# Minibinder edits against a peptidyl-prolyl cis-trans isomerase

The target was a peptidyl-prolyl cis-trans isomerase from Pseudomonadota.

Target sequence: MAKAESGQKVRVHYSGKLDDGTEFDSSASDGPMELTIGEGDALPAFEQALIGMAPGDTKTVHVPAAEAHGVHFPDMIRTVDRSAIPGSDDLTVGTRISATLMGGVRAYLRILDISDDKVTVDLNHPLAGKDLTYEITLVEFA

Starting minibinder: KNPHLRPLVQALRDVIKLARAIEEVLDRGEEVPPQEYEMLLILADAAVRKIENYRKIYPGSKAKVDEDLVREFREAVERAKEKVKRASQ

Modelled complex:
Amino acid sequence: MAKAESGQKVRVHYSGKLDDGTEFDSSASDGPMELTIGEGDALPAFEQALIGMAPGDTKTVHVPAAEAHGVHFPDMIRTVDRSAIPGSDDLTVGTRISATLMGGVRAYLRILDISDDKVTVDLNHPLAGKDLTYEITLVEFA
Amino acid sequence: KNPHLRPLVQALRDVIKLARAIEEVLDRGEEVPPQEYEMLLILADAAVRKIENYRKIYPGSKAKVDEDLVREFREAVERAKEKVKRASQ
């Protein structure tokens, strides 16, 4: 049975989970994902895990945060005046809000803390600092 | 389904849009709310970090960041900052 190598086009099923069990992504609704190994269609660790797999094989792959969406950067946490977040009258800690800026631009911010006149927000990617665990099944060569 | 490229491109385009909207308001001689400018600076910083992270995770990838878009992003931010500085004098 042929085994997957760099440069080959494959179809895969996958499920991605965080340490707390939350599924952040999967191929269930769209069907098998097609990718060419080594072209950057998925995370490098995901693509590397495919090497050596044959159709029908399943692997579980742990991807540290630094190799996934990056480490969480504390300096991307900002404390700003409430007035700096348009439409921010009703804020709830722990939620992600959207604000509409000039030009119709939408900004998405996670609320970490609310005080009288200030809001602390997190601008990191939602998965920053989080390890990912993928379960990958090689379906077929394409 | 590169999980980084599409969000990065969108982040760059959003910052460009905001920067240009700020420029247009200032070109009309109108005031920009300080919070809009502060958000421009915050979102631009975030976009720079996304570029840096993308290049670190995907060195040599064929799915490269459009360098013309990166240049447009940098120029738009700098033009907006320059115009805000002039308007505050």
């Amino acid at each position: 049975m042929a085994k997957a190598e760099s440069g080959q086009k494959v179809r895969v099923h996958y499920s991605g989970k965080l340490d707390d069990g939350t599924e952040f992504d999967s191929s269930a609704s769209d069907g098998p994902m097609e990718l060419t190994i080594g072209e950057g269609d998925a995370l490098p660790a995901f693509e590397q895990a495919l090497i050596g797999m044959a159709p029908g094989d399943t692997k579980t792959v742990h991807v540290p945060a630094a190799e996934a969406h990056g480490v969480h950067f504390p300096d991307m946490i900002r404390t700003v005046d409430r007035s700096a977040i348009p439409g921010s009258d009703d804020l709830t800690v722990g939620t992600r809000i959207s604000a509409t800026l000039m030009g119709g631009v939408r900004a998405y911010l996670r609320i970490l803390d609310i005080s009288d006149d200030k809001v602390t927000v997190d601008l990191n990617h939602p998965l920053a600092g989080k390890d990912l665990t993928y379960e990958i099944t090689l379906v077929e060569f394409a | 389904k590169n999980p980084h490229l599409r969000p990065l491109v969108q982040a760059l385009r959003d910052v460009i849009k905001l920067a240009r909207a700020i420029e247009e308001v200032l070109d009309r001689g109108e005031e920009v709310p300080p919070q809009e400018y502060e958000m421009l600076l915050i979102l631009a910083d975030a976009a720079v970090r996304k570029i840096e992270n993308y290049r670190k995770i995907y060195p040599g990838s064929k799915a490269k960041v459009d360098e013309d878009l990166v240049r447009e992003f940098r120029e738009a931010v700098e033009r907006a900052k320059e115009k805000v500085k002039r308007a505050s004098q």

All structures and changes in binding described here were predicted by computation, and none was checked by measurement.

## Step 1: Glu38→Tyr

Glu38→Tyr, in the binder's second helix, weakened the modelled interaction and was dropped. The glutamate had no consistent target contact, and the tyrosine only grazed target Ala84. Trading a charge for a ring with so little to rest on apparently offered nothing.

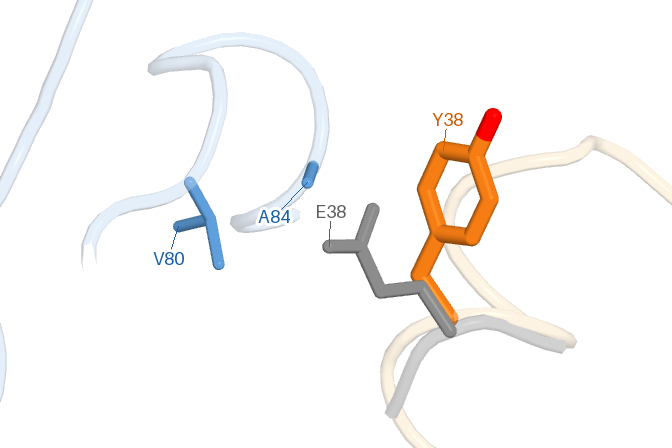
Glu38→Tyr near target Val80 and Ala84, with the old side chain gray, the new one orange and target residues blue. Dashes in these pictures mark polar contacts in a single prediction; the text counts only contacts that most of the models share.

## Step 2: Pro33→Asn

Pro33→Asn, in the loop before the second helix, left predicted binding about level and was not kept. The proline had brushed target Met102, while the asparagine made no lasting contact. That light touch seemed to matter little.

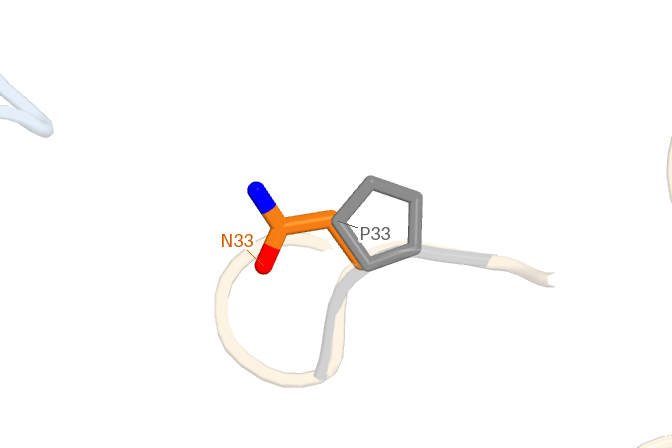
Pro33→Asn, with the old binder overlaid on the new pose and no target residue near enough to draw.

## Step 3: Val25→Tyr

With Val25→Tyr in the first helix, the binder scored about the same in silico, so valine stayed. Both side chains lay against target Met102. The larger ring found no new partner, which may explain why its size brought no benefit.

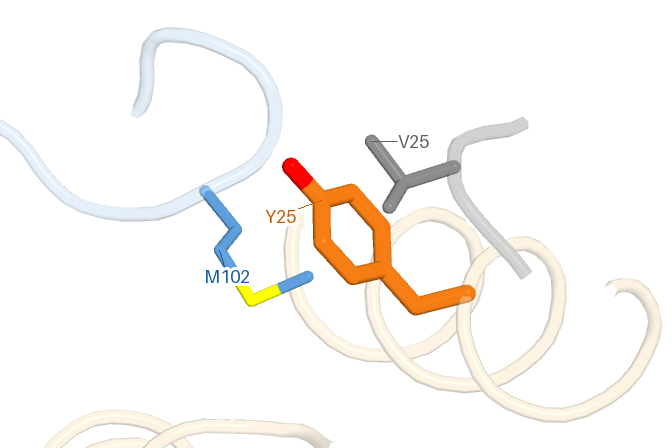
Val25→Tyr beside target Met102.

## Step 4: Tyr58→Phe

Tyr58→Phe, in the loop after the second helix, gave a better predicted binder and became the working design. The ring still sat against target Leu43 and Pro44 but no longer met Gly40. Elsewhere, binder Asp45 gained contact with target Met76, and binder Asn53 with target Gly70 and Phe73, while binder Pro3 and Ile57 left target Leu43 and Pro44, respectively. Removing the hydroxyl plausibly suited the ring's nonpolar surroundings.

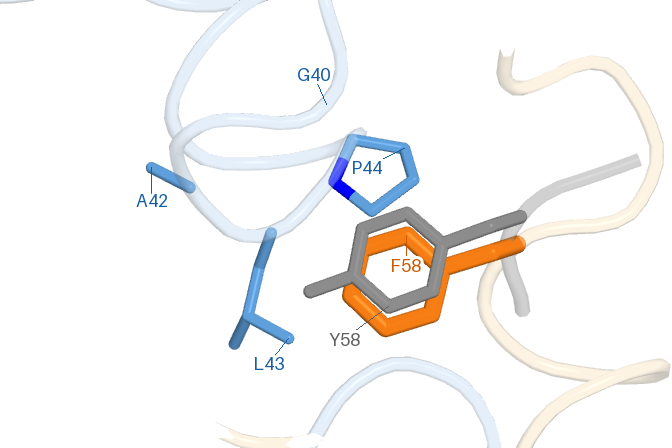
Tyr58→Phe with target Gly40, Ala42, Leu43 and Pro44.

## Step 5: Ile57→Asn

Ile57→Asn, at the end of the second helix, made the modelled interaction far weaker and was discarded. Isoleucine had rested against target Glu67 and His69. Asparagine exchanged that packing for a hydrogen bond to the backbone of target Ala66, and more distant contacts with target Met76, Ala107 and Leu109 were lost. The polar bond was apparently a poor substitute for nonpolar bulk.

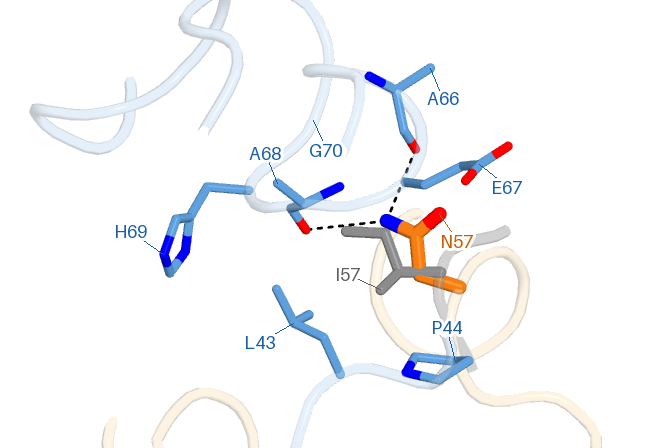
Ile57→Asn among target residues including Ala66, Glu67 and His69.

## Step 6: Ala46→Leu

Ala46→Leu, midway along the second helix, was computed to be roughly neutral and was set aside. Leucine reached target Met76 but gave up alanine's contact with target Leu123. Binder Asp45 also lost its salt bridge to target Arg78 and approached the like-charged target Asp75. Gains and losses may have cancelled.

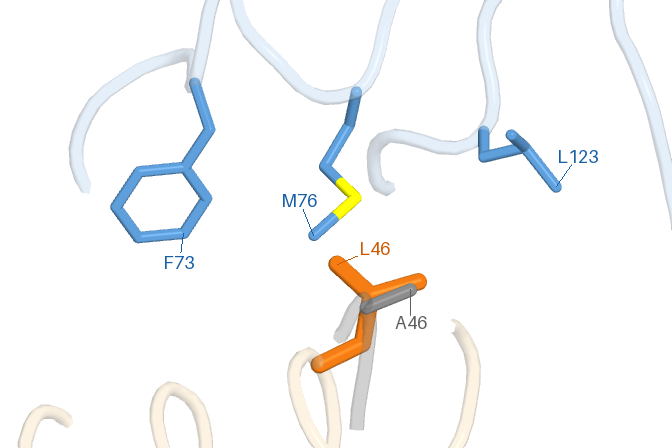
Ala46→Leu with target Phe73, Met76 and Leu123.

## Step 7: Ile57→Val

Ile57→Val underperformed the working design in silico, and isoleucine was retained. The shorter valine kept contact with target Glu67 but not His69, and binder Asn53 came away from target Gly70 and Phe73. Together with the larger loss for asparagine, this suggested that the position needed both nonpolar character and enough reach.

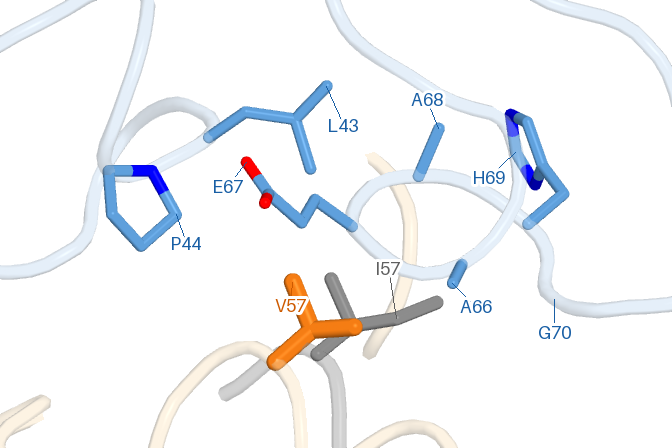
Ile57→Val among target residues including Glu67, His69 and Gly70.

## Step 8: Gln35→Tyr

Gln35→Tyr, early in the second helix, produced a poorer predicted binder and was rejected. Glutamine had leaned on target Ala84, whereas tyrosine found no stable partner. Binder Met39 and Leu43 also lost their contacts with target Leu109 and Ala107, respectively. The rigid ring may have fitted this edge less well than the flexible amide.

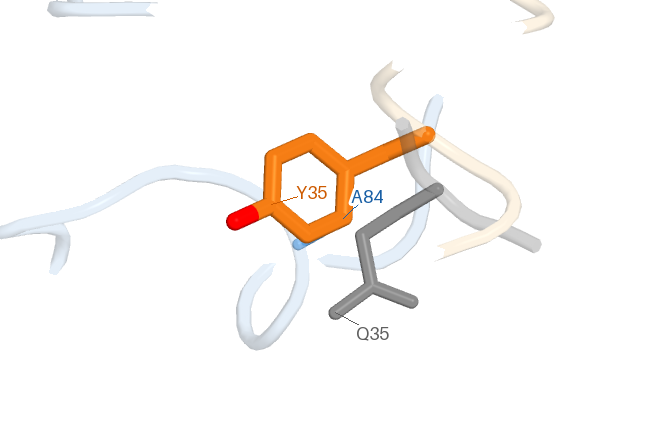
Gln35→Tyr near target Ala84.

## Step 9: Gln35→Ala, Ile42→Phe and Asn53→Met

Gln35→Ala, Ile42→Phe and Asn53→Met, all in the second helix, together scored far below the working design in silico and were dropped. Ala35 lost the contact with target Ala84, while Phe42 met target Arg78 and Leu123 just as isoleucine had. Met53 lay against target His69 and Gly70, without asparagine's contact with Phe73 or its hydrogen bond to the Val71 backbone. The loss could not be assigned to any single edit.

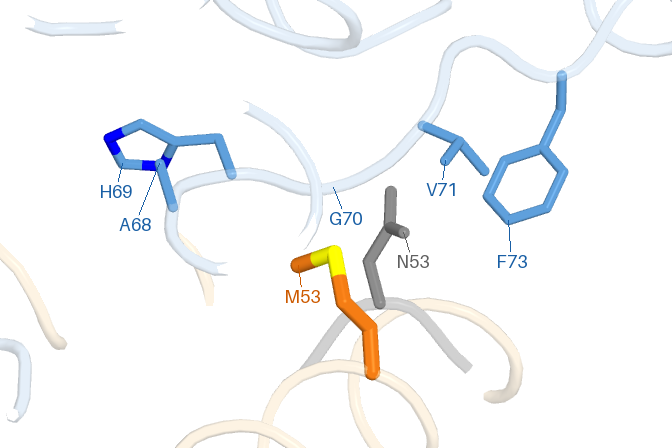
Asn53→Met among target residues including His69, Gly70, Val71 and Phe73.

## Step 10: His4→Gln

His4→Gln, at the start of the first helix, was computed to be unfavorable, so histidine stayed. It had nestled against target Leu43 and His69 and hydrogen-bonded to the latter. Glutamine merely skimmed target Ala66 and Glu67. In this setting, the amide apparently replaced neither the ring's packing nor its hydrogen bond.

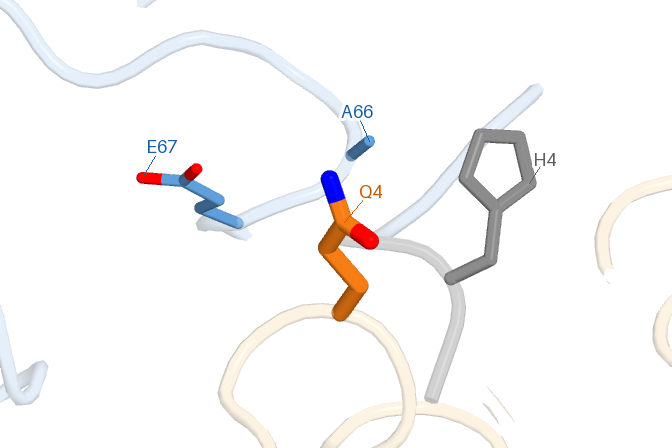
His4→Gln near target Ala66 and Glu67, with the old binder overlaid on the new pose.

## Step 11: Asn53→Phe

The modelled interaction became much weaker with Asn53→Phe, which was not adopted. The ring contacted target Val71 and Phe73 but could not reproduce asparagine's hydrogen bond to the Val71 backbone. The binder shifted, bringing its Arg49 near the like-charged target Arg78 and breaking the bond from its Asn2 to target Gly40. A bulky hydrophobe seemed hard to accommodate here.

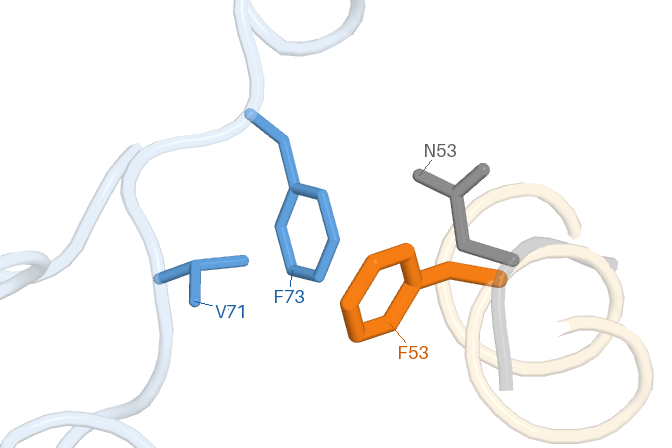
Asn53→Phe with target Val71 and Phe73, with the old binder overlaid on the new pose.

## Step 12: Met39→Trp

Met39→Trp, in the second helix, strengthened the modelled interaction and was carried into the working design. Tryptophan preserved methionine's contacts with target Leu101 and Leu109, extended to Val80, and hydrogen-bonded to the Ala84 backbone. The indole probably suited this site because it pairs a broad nonpolar face with an NH donor.

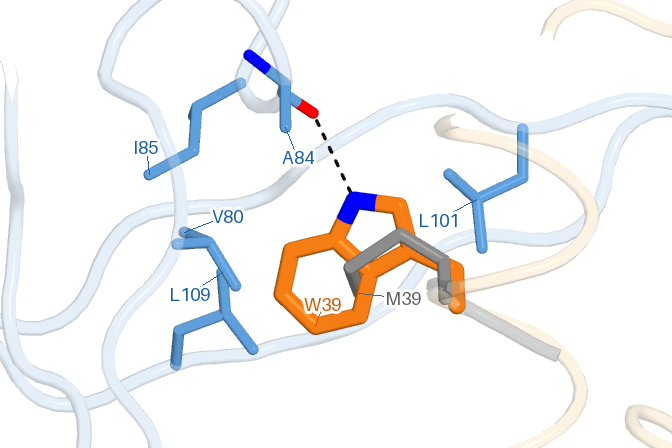
Met39→Trp with target Val80, Ala84, Ile85, Leu101 and Leu109.

## Step 13: Glu36→Gln, Trp39→Leu and Asn53→Gln

Combining Glu36→Gln, Trp39→Leu and Asn53→Gln in the second helix gave a poorer predicted binder, and none was kept. Gln36 held on to target Met102 and added a hydrogen bond to the Ala84 backbone, but left Leu101. Of tryptophan's target partners, Leu39 retained only Leu101. Gln53 still bonded to target Val71 and touched Phe73, but lost Gly70. Removing the indole was a plausible cause, though it was not isolated.

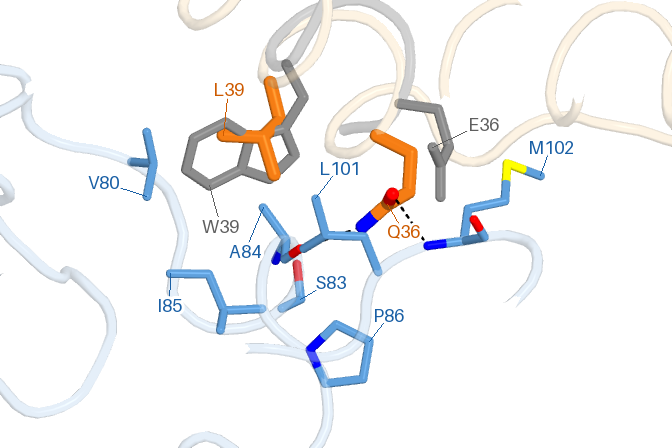
Glu36→Gln and Trp39→Leu among target residues including Val80, Ala84, Leu101 and Met102.

## Step 14: Lys1→Ile, Asn2→Glu and Glu38→Gln

Lys1→Ile and Asn2→Glu at the N-terminus, made with Glu38→Gln, underperformed in silico and were discarded. The terminal pair lost a faint contact with target Asp41 and the hydrogen bond to the Gly40 backbone. Residue 38, previously just brushing target Thr79 and Val80, now bonded to the Ser83 backbone and touched Pro86 as the pose moved. Binder Glu2 may have been repelled by target Glu39 and Asp41, but the edits' effects could not be separated.

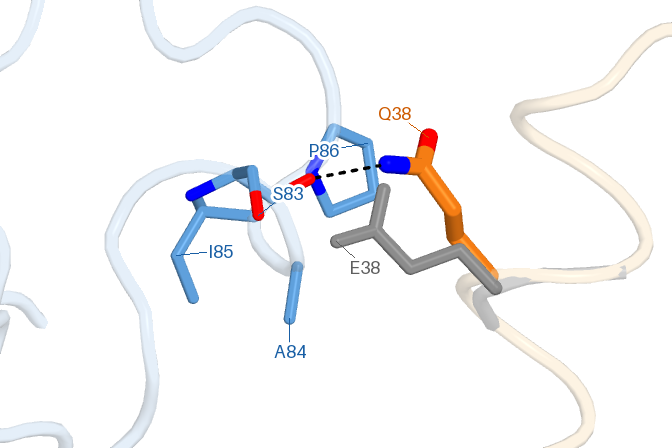
Glu38→Gln with target Ser83, Ala84, Ile85 and Pro86, with the old binder overlaid on the new pose.

## Step 15: His4→Gln, Pro7→Asp and Ala46→Leu

His4→Gln, Pro7→Asp and Ala46→Leu together outperformed the working design in silico, and all were carried forward. Where histidine had touched target Leu43, Gln4 lay against His69 and hydrogen-bonded to it and to the Ala68 backbone. Position 7, in the first helix, made no persistent contact before or after. Leu46 added target Met76 while keeping Leu123. Binder Trp39 also reached target Ala107, although binder Asn53 lost its bond to target Val71.

Alone, and before Trp39 was present, Gln4 had been predicted unfavorable and Leu46 neutral. Their fit therefore seemed to depend on context, and no single edit could take the credit.

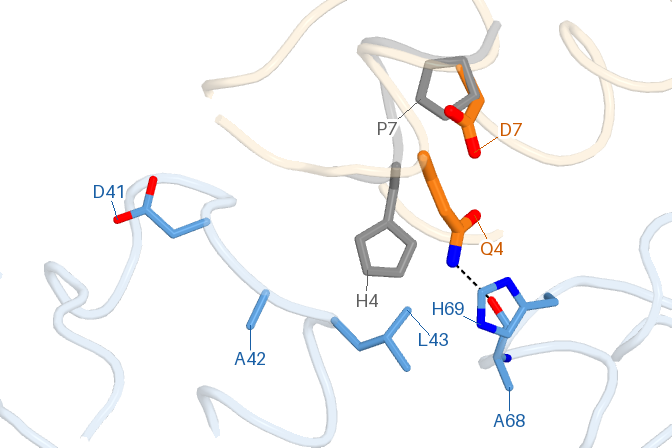
His4→Gln and Pro7→Asp near target residues including Leu43, Ala68 and His69.

## Step 16: Asn2→Arg

Asn2→Arg made little difference to predicted binding and was not retained. In place of asparagine's hydrogen bond to target Gly40, arginine bonded to the backbones of target Glu39 and Asp41 and formed a salt bridge with Asp41. Binder Gln4 lost its bond to target Ala68, which may have offset the favorable charge pairing.

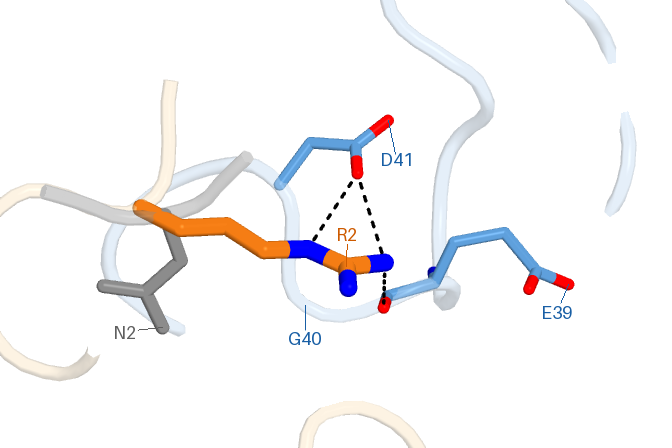
Asn2→Arg with target Glu39, Gly40 and Asp41.

## Step 17: Leu18→Ala

After Leu18→Ala, in the first helix, the modelled interaction was about as strong as before, and leucine stayed. Leucine had pressed against target Leu101 and Met102, whereas alanine only brushed Met102 and Val105. The contacts did not explain why this lost packing cost so little.

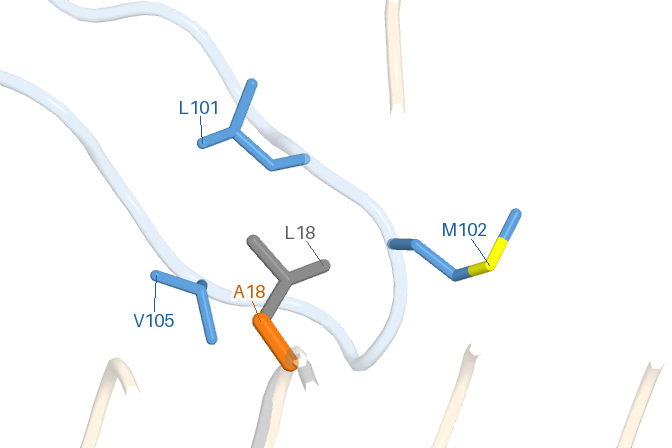
Leu18→Ala with target Leu101, Met102 and Val105.

## Step 18: Lys17→Val

Lys17→Val, also in the first helix, was computed to be essentially neutral, leaving the working design unchanged. Valine kept lysine's contact with target Val105 and added Gly103. Either side chain apparently offered enough nonpolar surface, with no evident need for the charge.

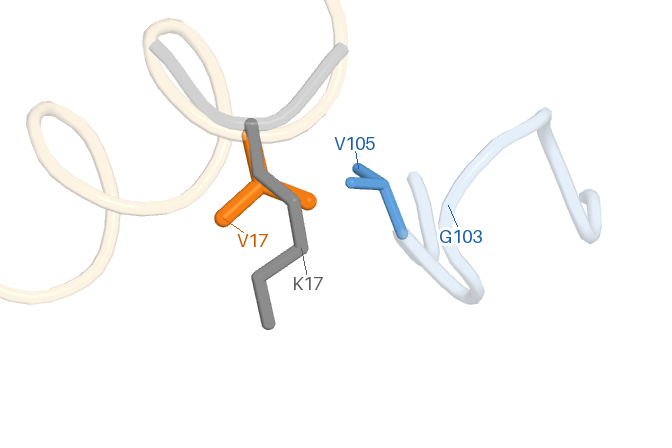
Lys17→Val with target Gly103 and Val105.

## The final design

The best design came from step 15 and carried His4→Gln, Pro7→Asp, Met39→Trp, Ala46→Leu and Tyr58→Phe. It was a far better predicted binder than the starting design, and its interface was modelled with confidence.

Final sequence: KNPQLRDLVQALRDVIKLARAIEEVLDRGEEVPPQEYEWLLILADLAVRKIENYRKIFPGSKAKVDEDLVREFREAVERAKEKVKRASQ

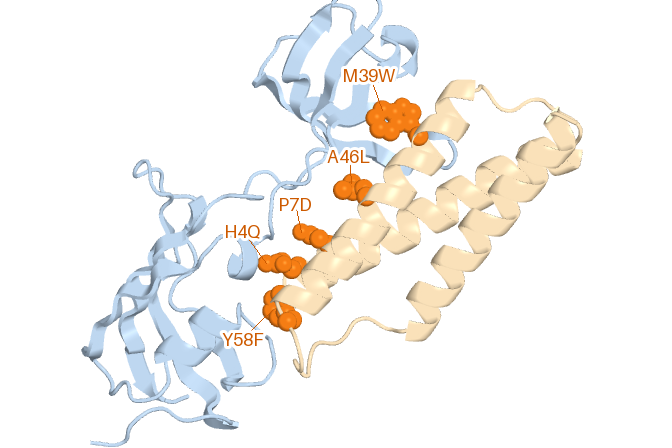
The whole final complex, with the target pale blue, the binder pale orange and side chains that differ from the start as orange spheres.

## What the predictions favor against this target

The predictions favored well-fitted nonpolar side chains along the binder's second helix and the following loop. The clearest cases were tryptophan at 39, covering target Leu101 and Leu109 while bonding to the Ala84 backbone; isoleucine at 57, against target Glu67 and His69; and phenylalanine at 58, on target Leu43 and Pro44. Binder Ile42 and Leu46 covered target Leu123, though Leu46 was favored only in combination, as were Gln4 and Asp7.

Polar residues completed the modelled interface. Binder Asn2, Gln4 and Glu36 bonded to the target backbone, while binder Asp45, Arg49 and Lys62 paired with target Arg78, Asp75 and Glu39, respectively. These salt bridges were never edited directly. The first helix covered target Met102 and Val105, and tolerated edits at 17, 18 and 25 without predicted gain.

The predictions argued against a shorter or polar side chain at binder position 57 and against tyrosine at 35 or 38. They also favored keeping the small, polar Asn53: every variant that enlarged it fared worse, although only phenylalanine was tried alone and the asparagine's hydrogen bond was absent from the final model.